The target is a NUMOD4 domain-containing protein from Bacteroidota, or possibly one domain of it: MVRFFATEKFKEITIEDPLQLRYAVSNYGRLISFLNKMEEGRLIKGSTQDGYRLFRYKTRVDGKIKNKHLFMAKLVAAYFLEKKSDDQVYVLHLDRNRANDFVENLRWATKEEMLEHQRTSPFVKAAREKVLEEKKFKNGHKLTLTQVKFIKKELLDPNRKTRLKILAKKFGISEMQLHRIKTGENWAHVQV

The starting design is a 64-residue minibinder: GEYYEVDGNRVYSAEDDNVEVYAFSFKDDGKTHYFLLIILYGGDEEDAYLYEISEKVFERFFEQ

Folding the sequences together gives this model.
């Protein structure tokens, strides 16, 4: 039996894939599964990816099991917040806590607003300030998504078997020491 | 931010909504190299930049 908060409201999620249970999301960023009545439902904790909370479910397509996921922040925003325009397709966490999907902490945002949210991060600002103080700082190297995922896996795994030197060669870090950034696209060269 | 080590290399990490910052070292044949990795999540896009930095700049991530 799920105990609701005093101001908590649940809305059933519309999922086109065939499922055995129904699901609902709340304005507090909570998720329940139920059969017939929400009051008889069970709280689902969900999972995380990079600190963001997810609703994961499985569906069967042509005899094969497929894994699907939905971001909790986007679910909460979609069911509890109105967009001001059709180009508001991103969801921001106002307190900058990726796990806080309480509706009052969420905002629909345009791409431009999302980019400004990134630029105004205290951690990004502090890093930029440290880098800019060293006027002879070498050029940055833009990474692909695959390179980012690989480096992060190695940085977050204390039992890593691969030496960082091997990682540097694999992702062209040594080549960065020999190459110059021709376009200046790295953020370290953006002046205010 | 958080501080830890991976295979004897120091790592600083910090994150908030749509951004991650890492400063890390690695050792290669008696020489230590220092890097700054900044990841900007953009929904459909992900921009990430890797910088080689000096020891002086690297140590600023571990001060205070």
């Amino acid at each position: 039996m799920v105990r609701f908060f005093a101001t908590e409201k649940f809305k059933e999620i519309t999922i086109e894939d065939p499922l055995q249970l129904r699901y609902a999301v709340s304005n507090y960023g909570r998720l329940i599964s139920f059969l017939n009545k929400m009051e008889e439902g069970r709280l689902i904790k969900g999972s995380t990816q990079d600190g963001y909370r997810l609703f994961r479910y499985k569906t069967r397509v042509d005899g094969k099991i497929k894994n699907k996921h939905l971001f909790m922040a986007k679910l909460v925003a979609a069911y509890f917040l109105e967009k001001k325009s059709d180009d508001q397709v991103y969801v921001l966490h106002l307190d900058r806590n990726r796990a806080n999907d309480f509706v009052e902490n969420l905002r629909w945002a345009t791409k431009e607003e999302m980019l400004e949210h990134q630029r105004t991060s205290p951690f990004v600002k502090a890093a930029r300030e440290k880098v800019l103080e060293e006027k002879k700082f070498k050029n940055g190297h833009k990474l692909t998504l695959t390179q980012v995922k690989f480096i992060k896996k190695e940085l977050l795994d204390p039992n890593r078997k691969t030496r960082l030197k091997i990682l540097a060669k694999k992702f062209g870090i040594s080549e960065m020491q020999l190459h110059r950034i021709k376009t200046g696209e790295n953020w370290a060269h953006v002046q205010v | 931010g958080e501080y830890y080590e991976v295979d004897g290399n120091r790592v600083y990490s910090a994150e908030d909504d749509n951004v991650e910052v890492y400063a890390f070292s690695f050792k290669d044949d008696g020489k230590t190299h220092y890097f700054l990795l900044i990841i900007l999540y953009g929904g459909d896009e992900e921009d990430a930049y890797l910088y080689e930095i000096s020891e002086k700049v690297f140590e600023r991530f571990f001060e205070q």

The site spans several target helices and their neighboring strands and loops. It includes a polar cluster (Y52, H93, R96, R98, H117), hydrophobic surfaces around F123 and L155, and a loop with exposed backbone at H141 and L143. All structures and binding outcomes here are predictions, with no experiment behind them. Each variant is made from and compared with the working design, the best so far, and every substitution is in the binder.

Binder D16 forms a salt bridge with target R96 and a hydrogen bond with target S121, while D47 pairs with target K142. Does D16Y with D47Y sacrifice predicted binding strength?

Yes, a great deal of predicted strength is lost, and no reliable bound structure emerges. Tyrosine is bulky and neutral, so the loss of both charge pairs is a likely cause, though their shares cannot be separated.

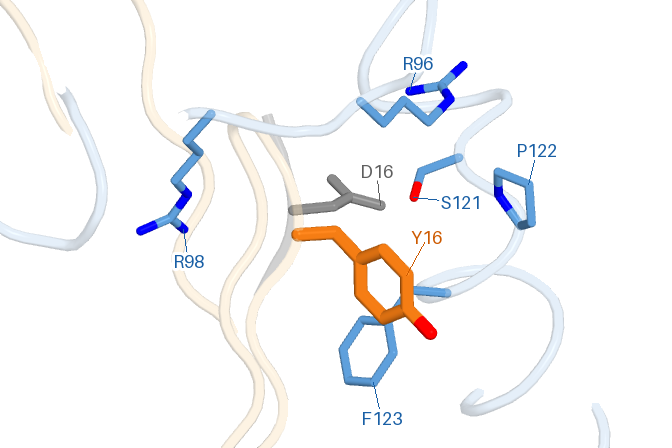
D16Y is shown near target R96, R98, S121 and F123, with the old side chain gray, the new one orange and target residues blue. Throughout, dashed lines are the polar contacts of just the one model drawn; the description keeps to bonds found in a majority of the models.

Binder E15 makes a salt bridge with target R98, and F24 rests against target L155. Would a variant with E15S and F24W be preferred over the working design for engaging the target?

No, the working design is predicted to bind better. The variant's placement is uncertain, but serine cannot supply the charge, and tryptophan may be too large for its space.

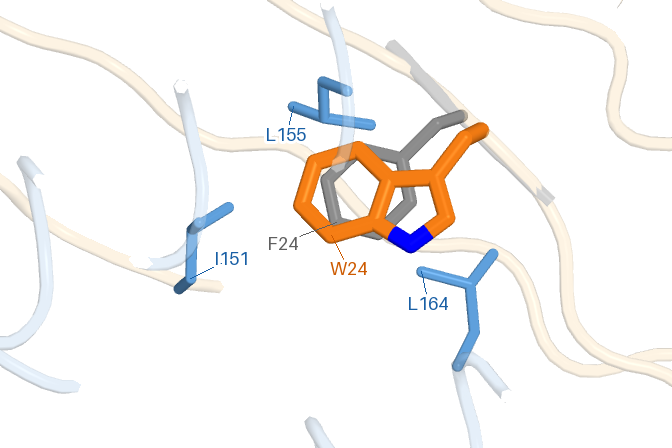
F24W is overlaid on the earlier design's pose, beside target I151, L155 and L164.

Binder A14 lies against target F123, and loop residue G43 grazes target Y90. Would swapping the working design for one with A14M and G43F improve our hit?

No, the prediction is a setback, with no dependable binding pose. Both substitutions add bulk where there may be little room, and the loop may also need glycine's flexibility.

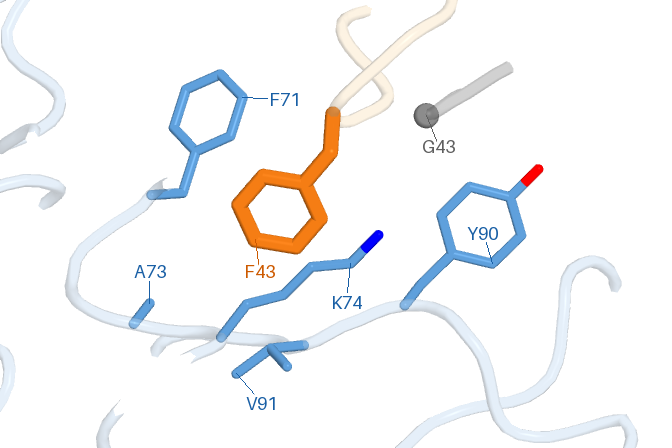
G43F appears with target F71, K74 and Y90.

Binder loop residue N18 hydrogen-bonds through its backbone to target Y52, while D44 has no lasting target contact. Explain what N18L with D44E does to predicted binding.

The pair greatly enhances predicted binding, and this becomes the working design. L18 keeps the backbone bond and adds packing against target M114 and H117, while E44 still has no steady partner. Burying leucine against that helix is the likeliest explanation, although neither substitution is tested alone.

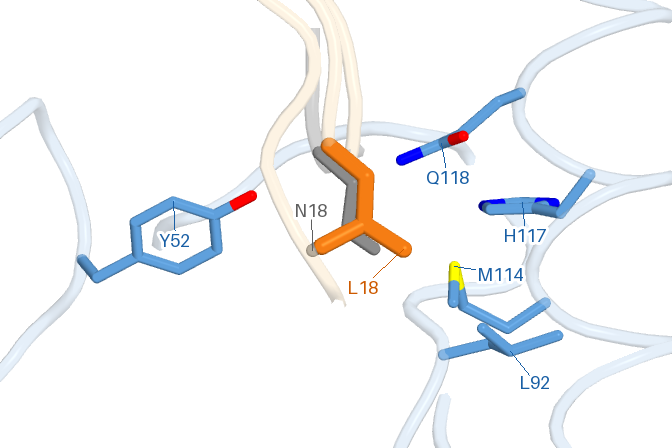
N18L appears with target Y52, M114, H117 and Q118.

Binder Y12, in strand 2, only brushes target F123, whereas L18 contacts target Y52, M114 and H117. Does Y12I with L18D sacrifice predicted binding strength?

Yes, predicted strength falls sharply, and the binder cannot be placed with confidence. A charge is probably costly to bury beside target M114, which fits a hydrophobic preference at position 18, though Y12I may contribute.

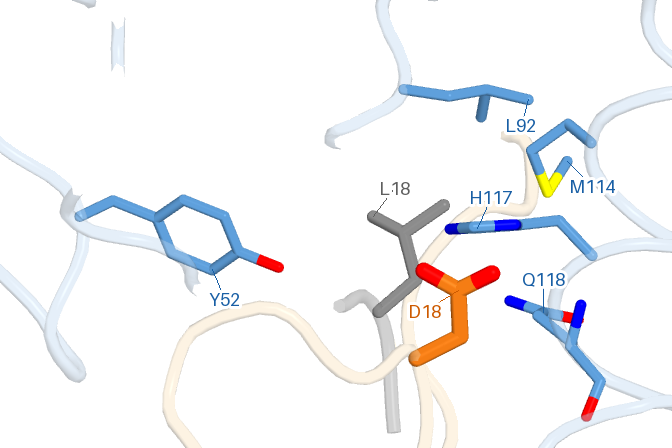
L18D is overlaid on the earlier design's pose, near target Y52, M114 and H117.

Binder F35, in strand 4, has no steady target partner, while R60, in the helix, leans on target K130 and pairs with target E133. Would a design with F35Y and R60K be preferred?

Yes, it is predicted to bind better, and both substitutions are carried forward. K60 keeps the packing and the salt bridge, and Y35 gains no lasting contact, so the contacts do not explain the improvement.

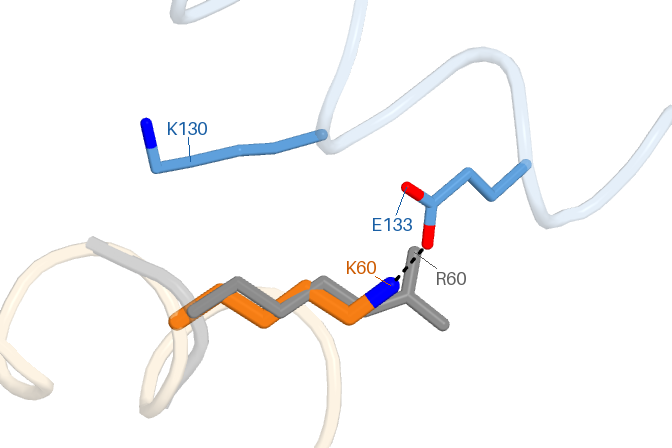
R60K is shown beside target K130 and E133.

In binder strand 5, Y51 lies against target F137, N139 and G140, while E52 has no regular partner. Would swapping in Y51S and E52K improve our hit?

No, a large setback is predicted. The binder shifts, with S51 hydrogen-bonding to the backbone of target K136 and K52 just reaching the same residue. Serine probably cannot replace the ring's broad packing surface, and the charge reversal may add to the cost.

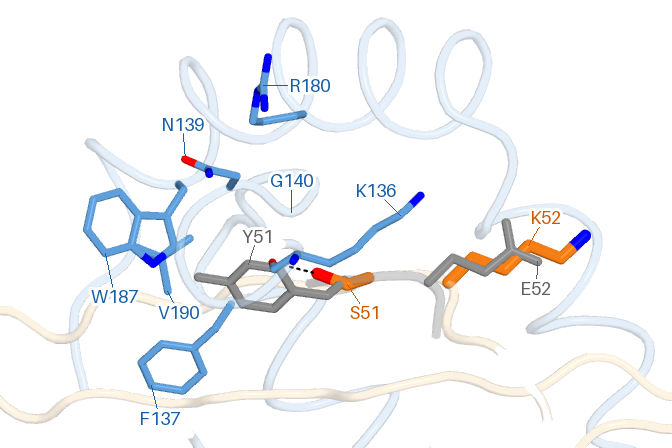
Y51S and E52K appear with target K136, F137, N139 and G140.

Binder D17 hydrogen-bonds to target Y52, H93 and H117, and V19 nestles against target Q118, S121 and V124. Explain what D17E with V19Y does to predicted binding.

The pair severely impairs predicted binding and leaves the pose unresolved. Glutamate keeps the charge but may overshoot closely spaced partners, while tyrosine may crowd the space that valine fills.

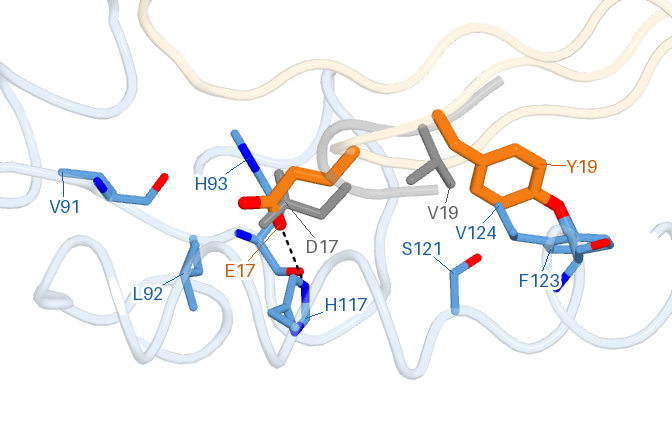
D17E and V19Y are shown among target H93, H117, S121 and V124.

In binder strand 3, V21 touches target F123 and V124, and F24 now touches target I151 and L156. Does V21E with F24W sacrifice predicted binding strength?

Yes, the predicted loss is large, and no trustworthy complex results. Glutamate would put a charge against a hydrophobic surface, a plausible cause. Both designs containing F24W fare worse, so tryptophan remains suspect too.

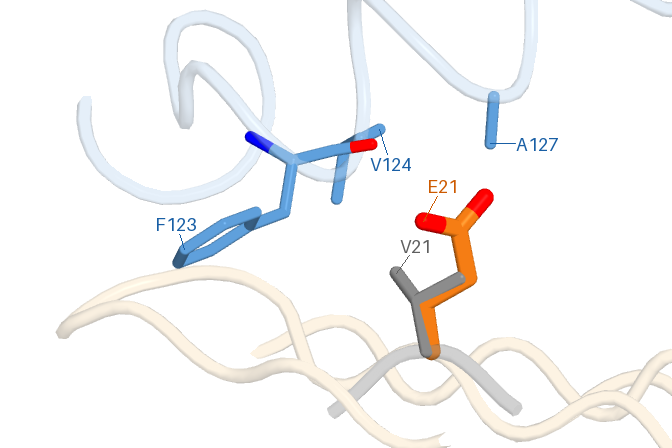
V21E is overlaid on the earlier design's pose, beside target F123, V124 and A127.

Binder F26 sits against target A168 and I173, and L40, in strand 4, against target Q118. Would a variant with F26Y and L40D be preferred?

No, the working design is expected to bind far better. Y26 meets target L164 and K165, hydrogen-bonding to the latter's backbone, but D40 scarcely reaches target Q118. Binder D17 also loses hydrogen bonds to target Y52 and H93, suggesting that leucine at 40 helps seat that loop.

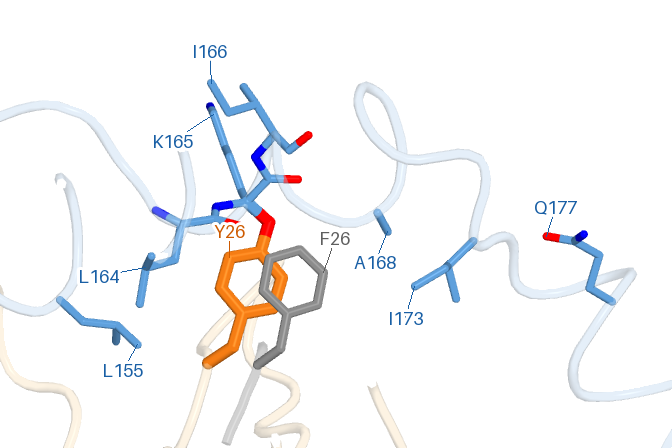
F26Y appears with target L164, K165, A168 and I173.

Binder A14 contacts target F123, and helix residue V57 fits against target K130, V131 and E134. Would exchanging the working design for one with A14L and V57E improve our hit?

No, it is a major predicted setback. L14 still meets target F123. E57 keeps target V131, bonds to the backbone of target L132 and forms a salt bridge with target K136, yet binder D17 again loses bonds to target Y52 and H93. The new polar contacts apparently cannot offset the disruption, which either substitution could cause.

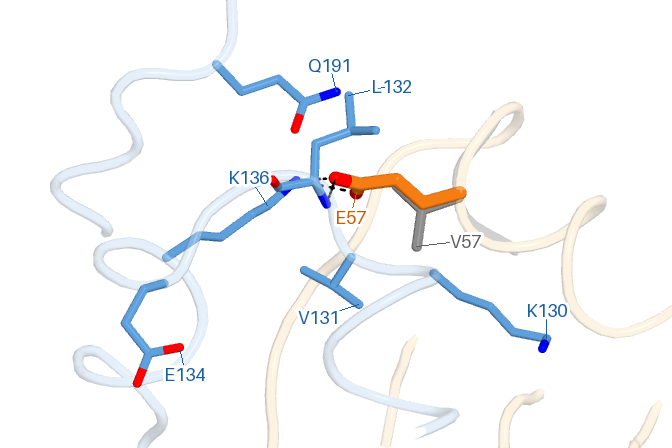
V57E is shown with target V131, L132, E134 and K136.

Binder loop residue D7 forms a salt bridge with target R160, and F26 touches target A168 and I173. Explain what D7N with F26Y does to predicted binding.

Predicted binding is about unchanged, so the working design stays. N7 hydrogen-bonds to the backbone of target R160 and T162, and Y26 to that of target L164 and K165, perhaps compensating for the lost charge pair. Because F26Y is tolerated here, L40D is the likelier cause of the earlier loss.

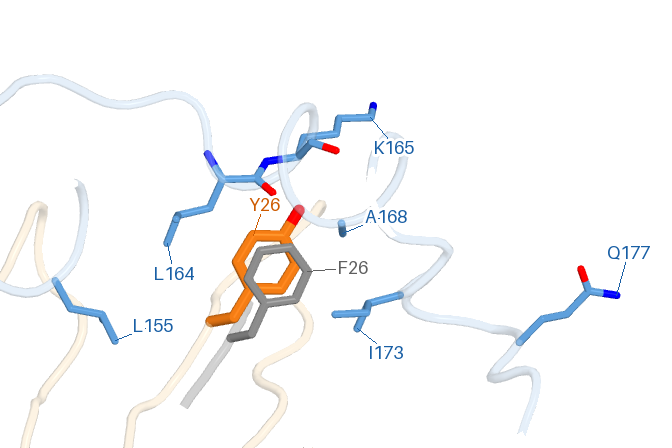
F26Y is shown near target L164, K165 and A168.

Neither binder N9, in strand 2, nor Y35, in strand 4, keeps steady contact with the target. Does N9L with Y35L sacrifice predicted binding strength?

Yes, predicted strength drops. L9 gains packing against target L164 and L35 has no steady partner, but binder Y4 and V6 lose their hold on target L156. Positions outside the interface may thus influence how other strands meet the target.

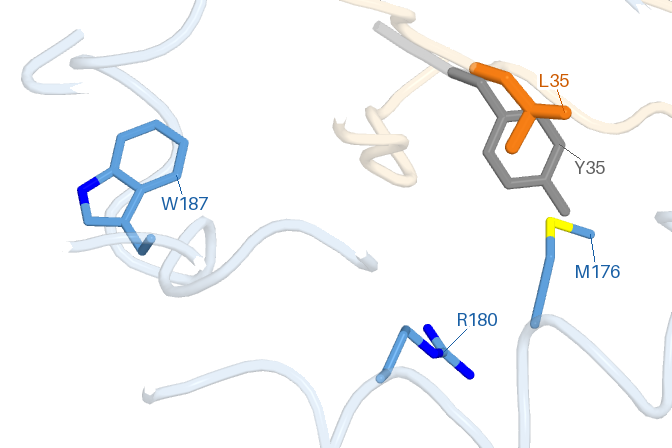
Y35L appears with target M176, R180 and W187.

Binder E20 forms salt bridges with target R98 and K152 but lies near the like-charged target D50. Binder G42 skims target Y90, M114 and Q118. Would a design with E20D and G42A be preferred?

Yes, it is predicted to bind better and becomes the working design. D20 keeps the bridge to target R98, binder E46 now pairs with target K152, and A42 makes only glancing contact. The shorter acid probably eases repulsion from target D50, although alanine may also help by stiffening strand 4.

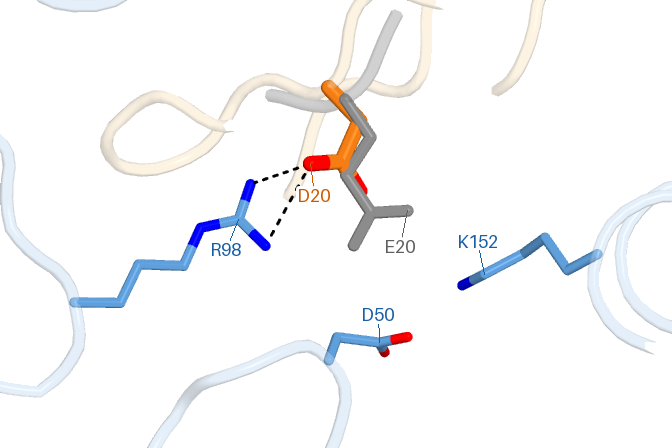
E20D is shown among target D50, R98 and K152.

Binder V11 rests on target L156, and D17 holds its hydrogen bonds to target Y52, H93 and H117. Would swapping in V11M and D17A improve our hit?

No, a severe setback is predicted. The pose moves, M11 has no lasting contact, A17 merely grazes target T48, and binder Y4 leaves target L156 and P158. Alanine's side chain cannot hydrogen-bond, so the loop probably loses its anchor, though V11M may share the blame.

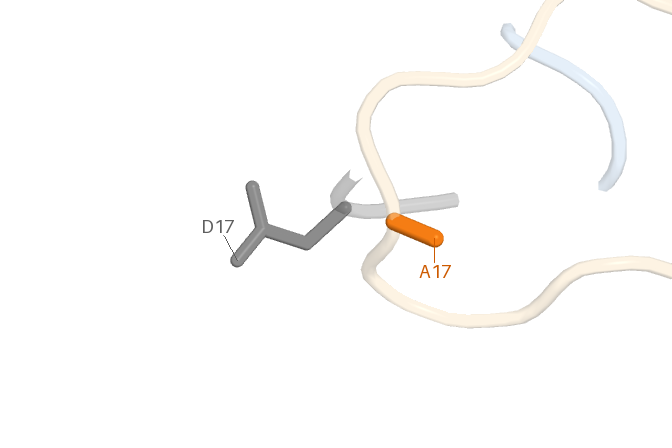
D17A is shown with the earlier binder overlaid on the variant's pose.

Binder D17 also tucks against target H93, R96 and H117, while L40 lies along target Q118. Explain what D17L with L40Q does to predicted binding.

The pair strongly impairs predicted binding, and no convincing pose is found. Leucine is close to aspartate in shape but lacks its polar atoms, so filling this space is probably not enough. Glutamine may separately weaken the packing at position 40.

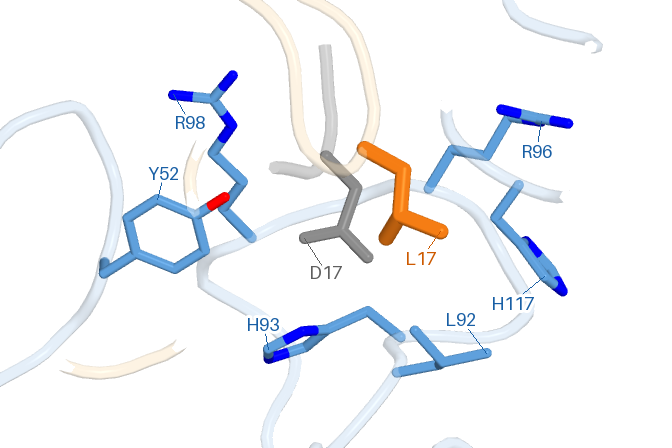
D17L appears with target Y52, H93, R96 and H117.

Binder Y41 lies against target D50 and hydrogen-bonds to target K152 and, through its backbone, to target Q118. Binder A14 touches target F123. Does A14L with Y41K sacrifice predicted binding strength?

Yes, much predicted strength is lost. L14 keeps its contact and K41 gains a salt bridge with target D50, but the lysine also sits near the positive target R98 and K152. Repulsion may outweigh the new pair, although A14L is never tested alone and could also be costly.

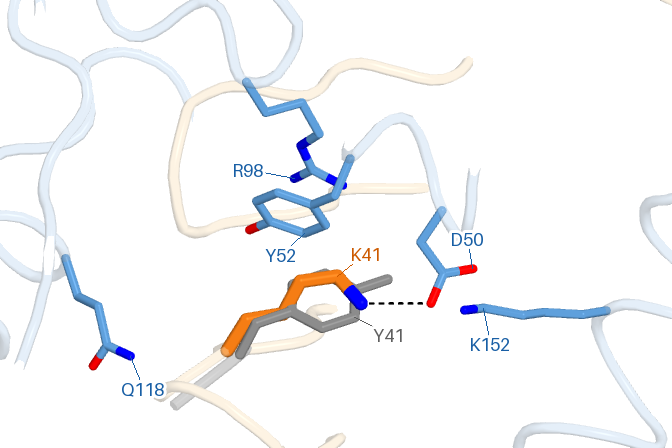
Y41K is shown among target D50, Y52, R98 and K152.

Binder A48 pairs backbone to backbone with target L143 and fits against target L143 and V148, while V57 contacts target K130, V131 and E134. Would a variant with A48V and V57I be preferred?

No, the working design is predicted to bind far better. V48 keeps the same contacts, while I57 loses target V131 and binder Y4 and Y41 lose some packing. Extra bulk may disturb a close fit, but these modest changes do not fully explain so large a drop.

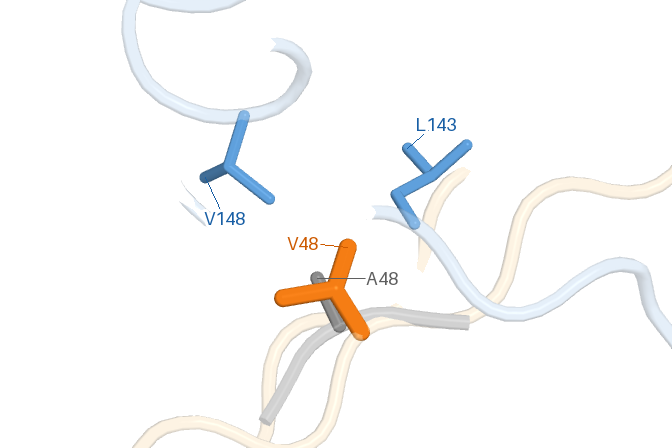
A48V appears beside target L143 and V148.

The best design of the series carries N18L, E20D, F35Y, G42A, D44E and R60K. Its interface is modelled with confidence, and it is predicted to bind far better than the start: GEYYEVDGNRVYSAEDDLVDVYAFSFKDDGKTHYYLLIILYAGEEEDAYLYEISEKVFEKFFEQ

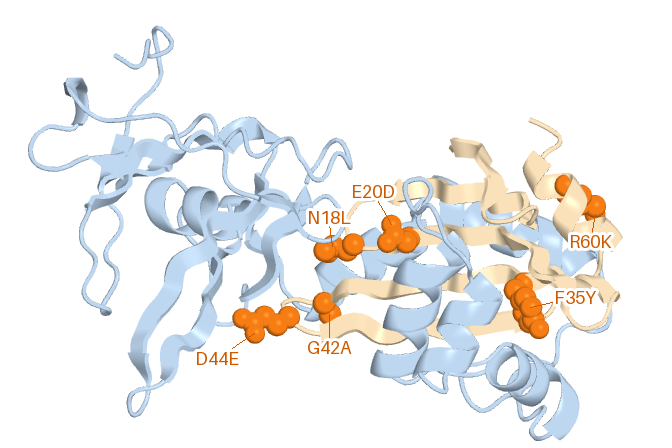
The whole final complex shows the target in pale blue and the binder in pale orange, with side chains that differ from the start as orange spheres.

Against this target, the predictions favor a binder loop with aspartate at 17, hydrogen-bonding to target Y52, H93 and H117, followed by leucine at 18 against target M114. Acids at binder positions 16, 20 and 47 complement target R96, R98 and K142, with the shorter aspartate apparently suiting position 20. Lysine at 60 pairs with target E133.

The favored packing places binder V19 and V21 against target V124, F24 against target I151 and L156, and L40 against target Q118. Tyrosines at 41 and 51 supply broad contacts. Binder A48 and L50 pair with the target's backbone, and compact side chains appear to suit positions 14, 48 and 57.

Because the substitutions come in pairs, these preferences remain inferences. The predictions argue against replacing binder D17, putting charges at packing positions 18, 21, 40, 41 and 57, removing the ring at 51, or enlarging small side chains that already fit closely.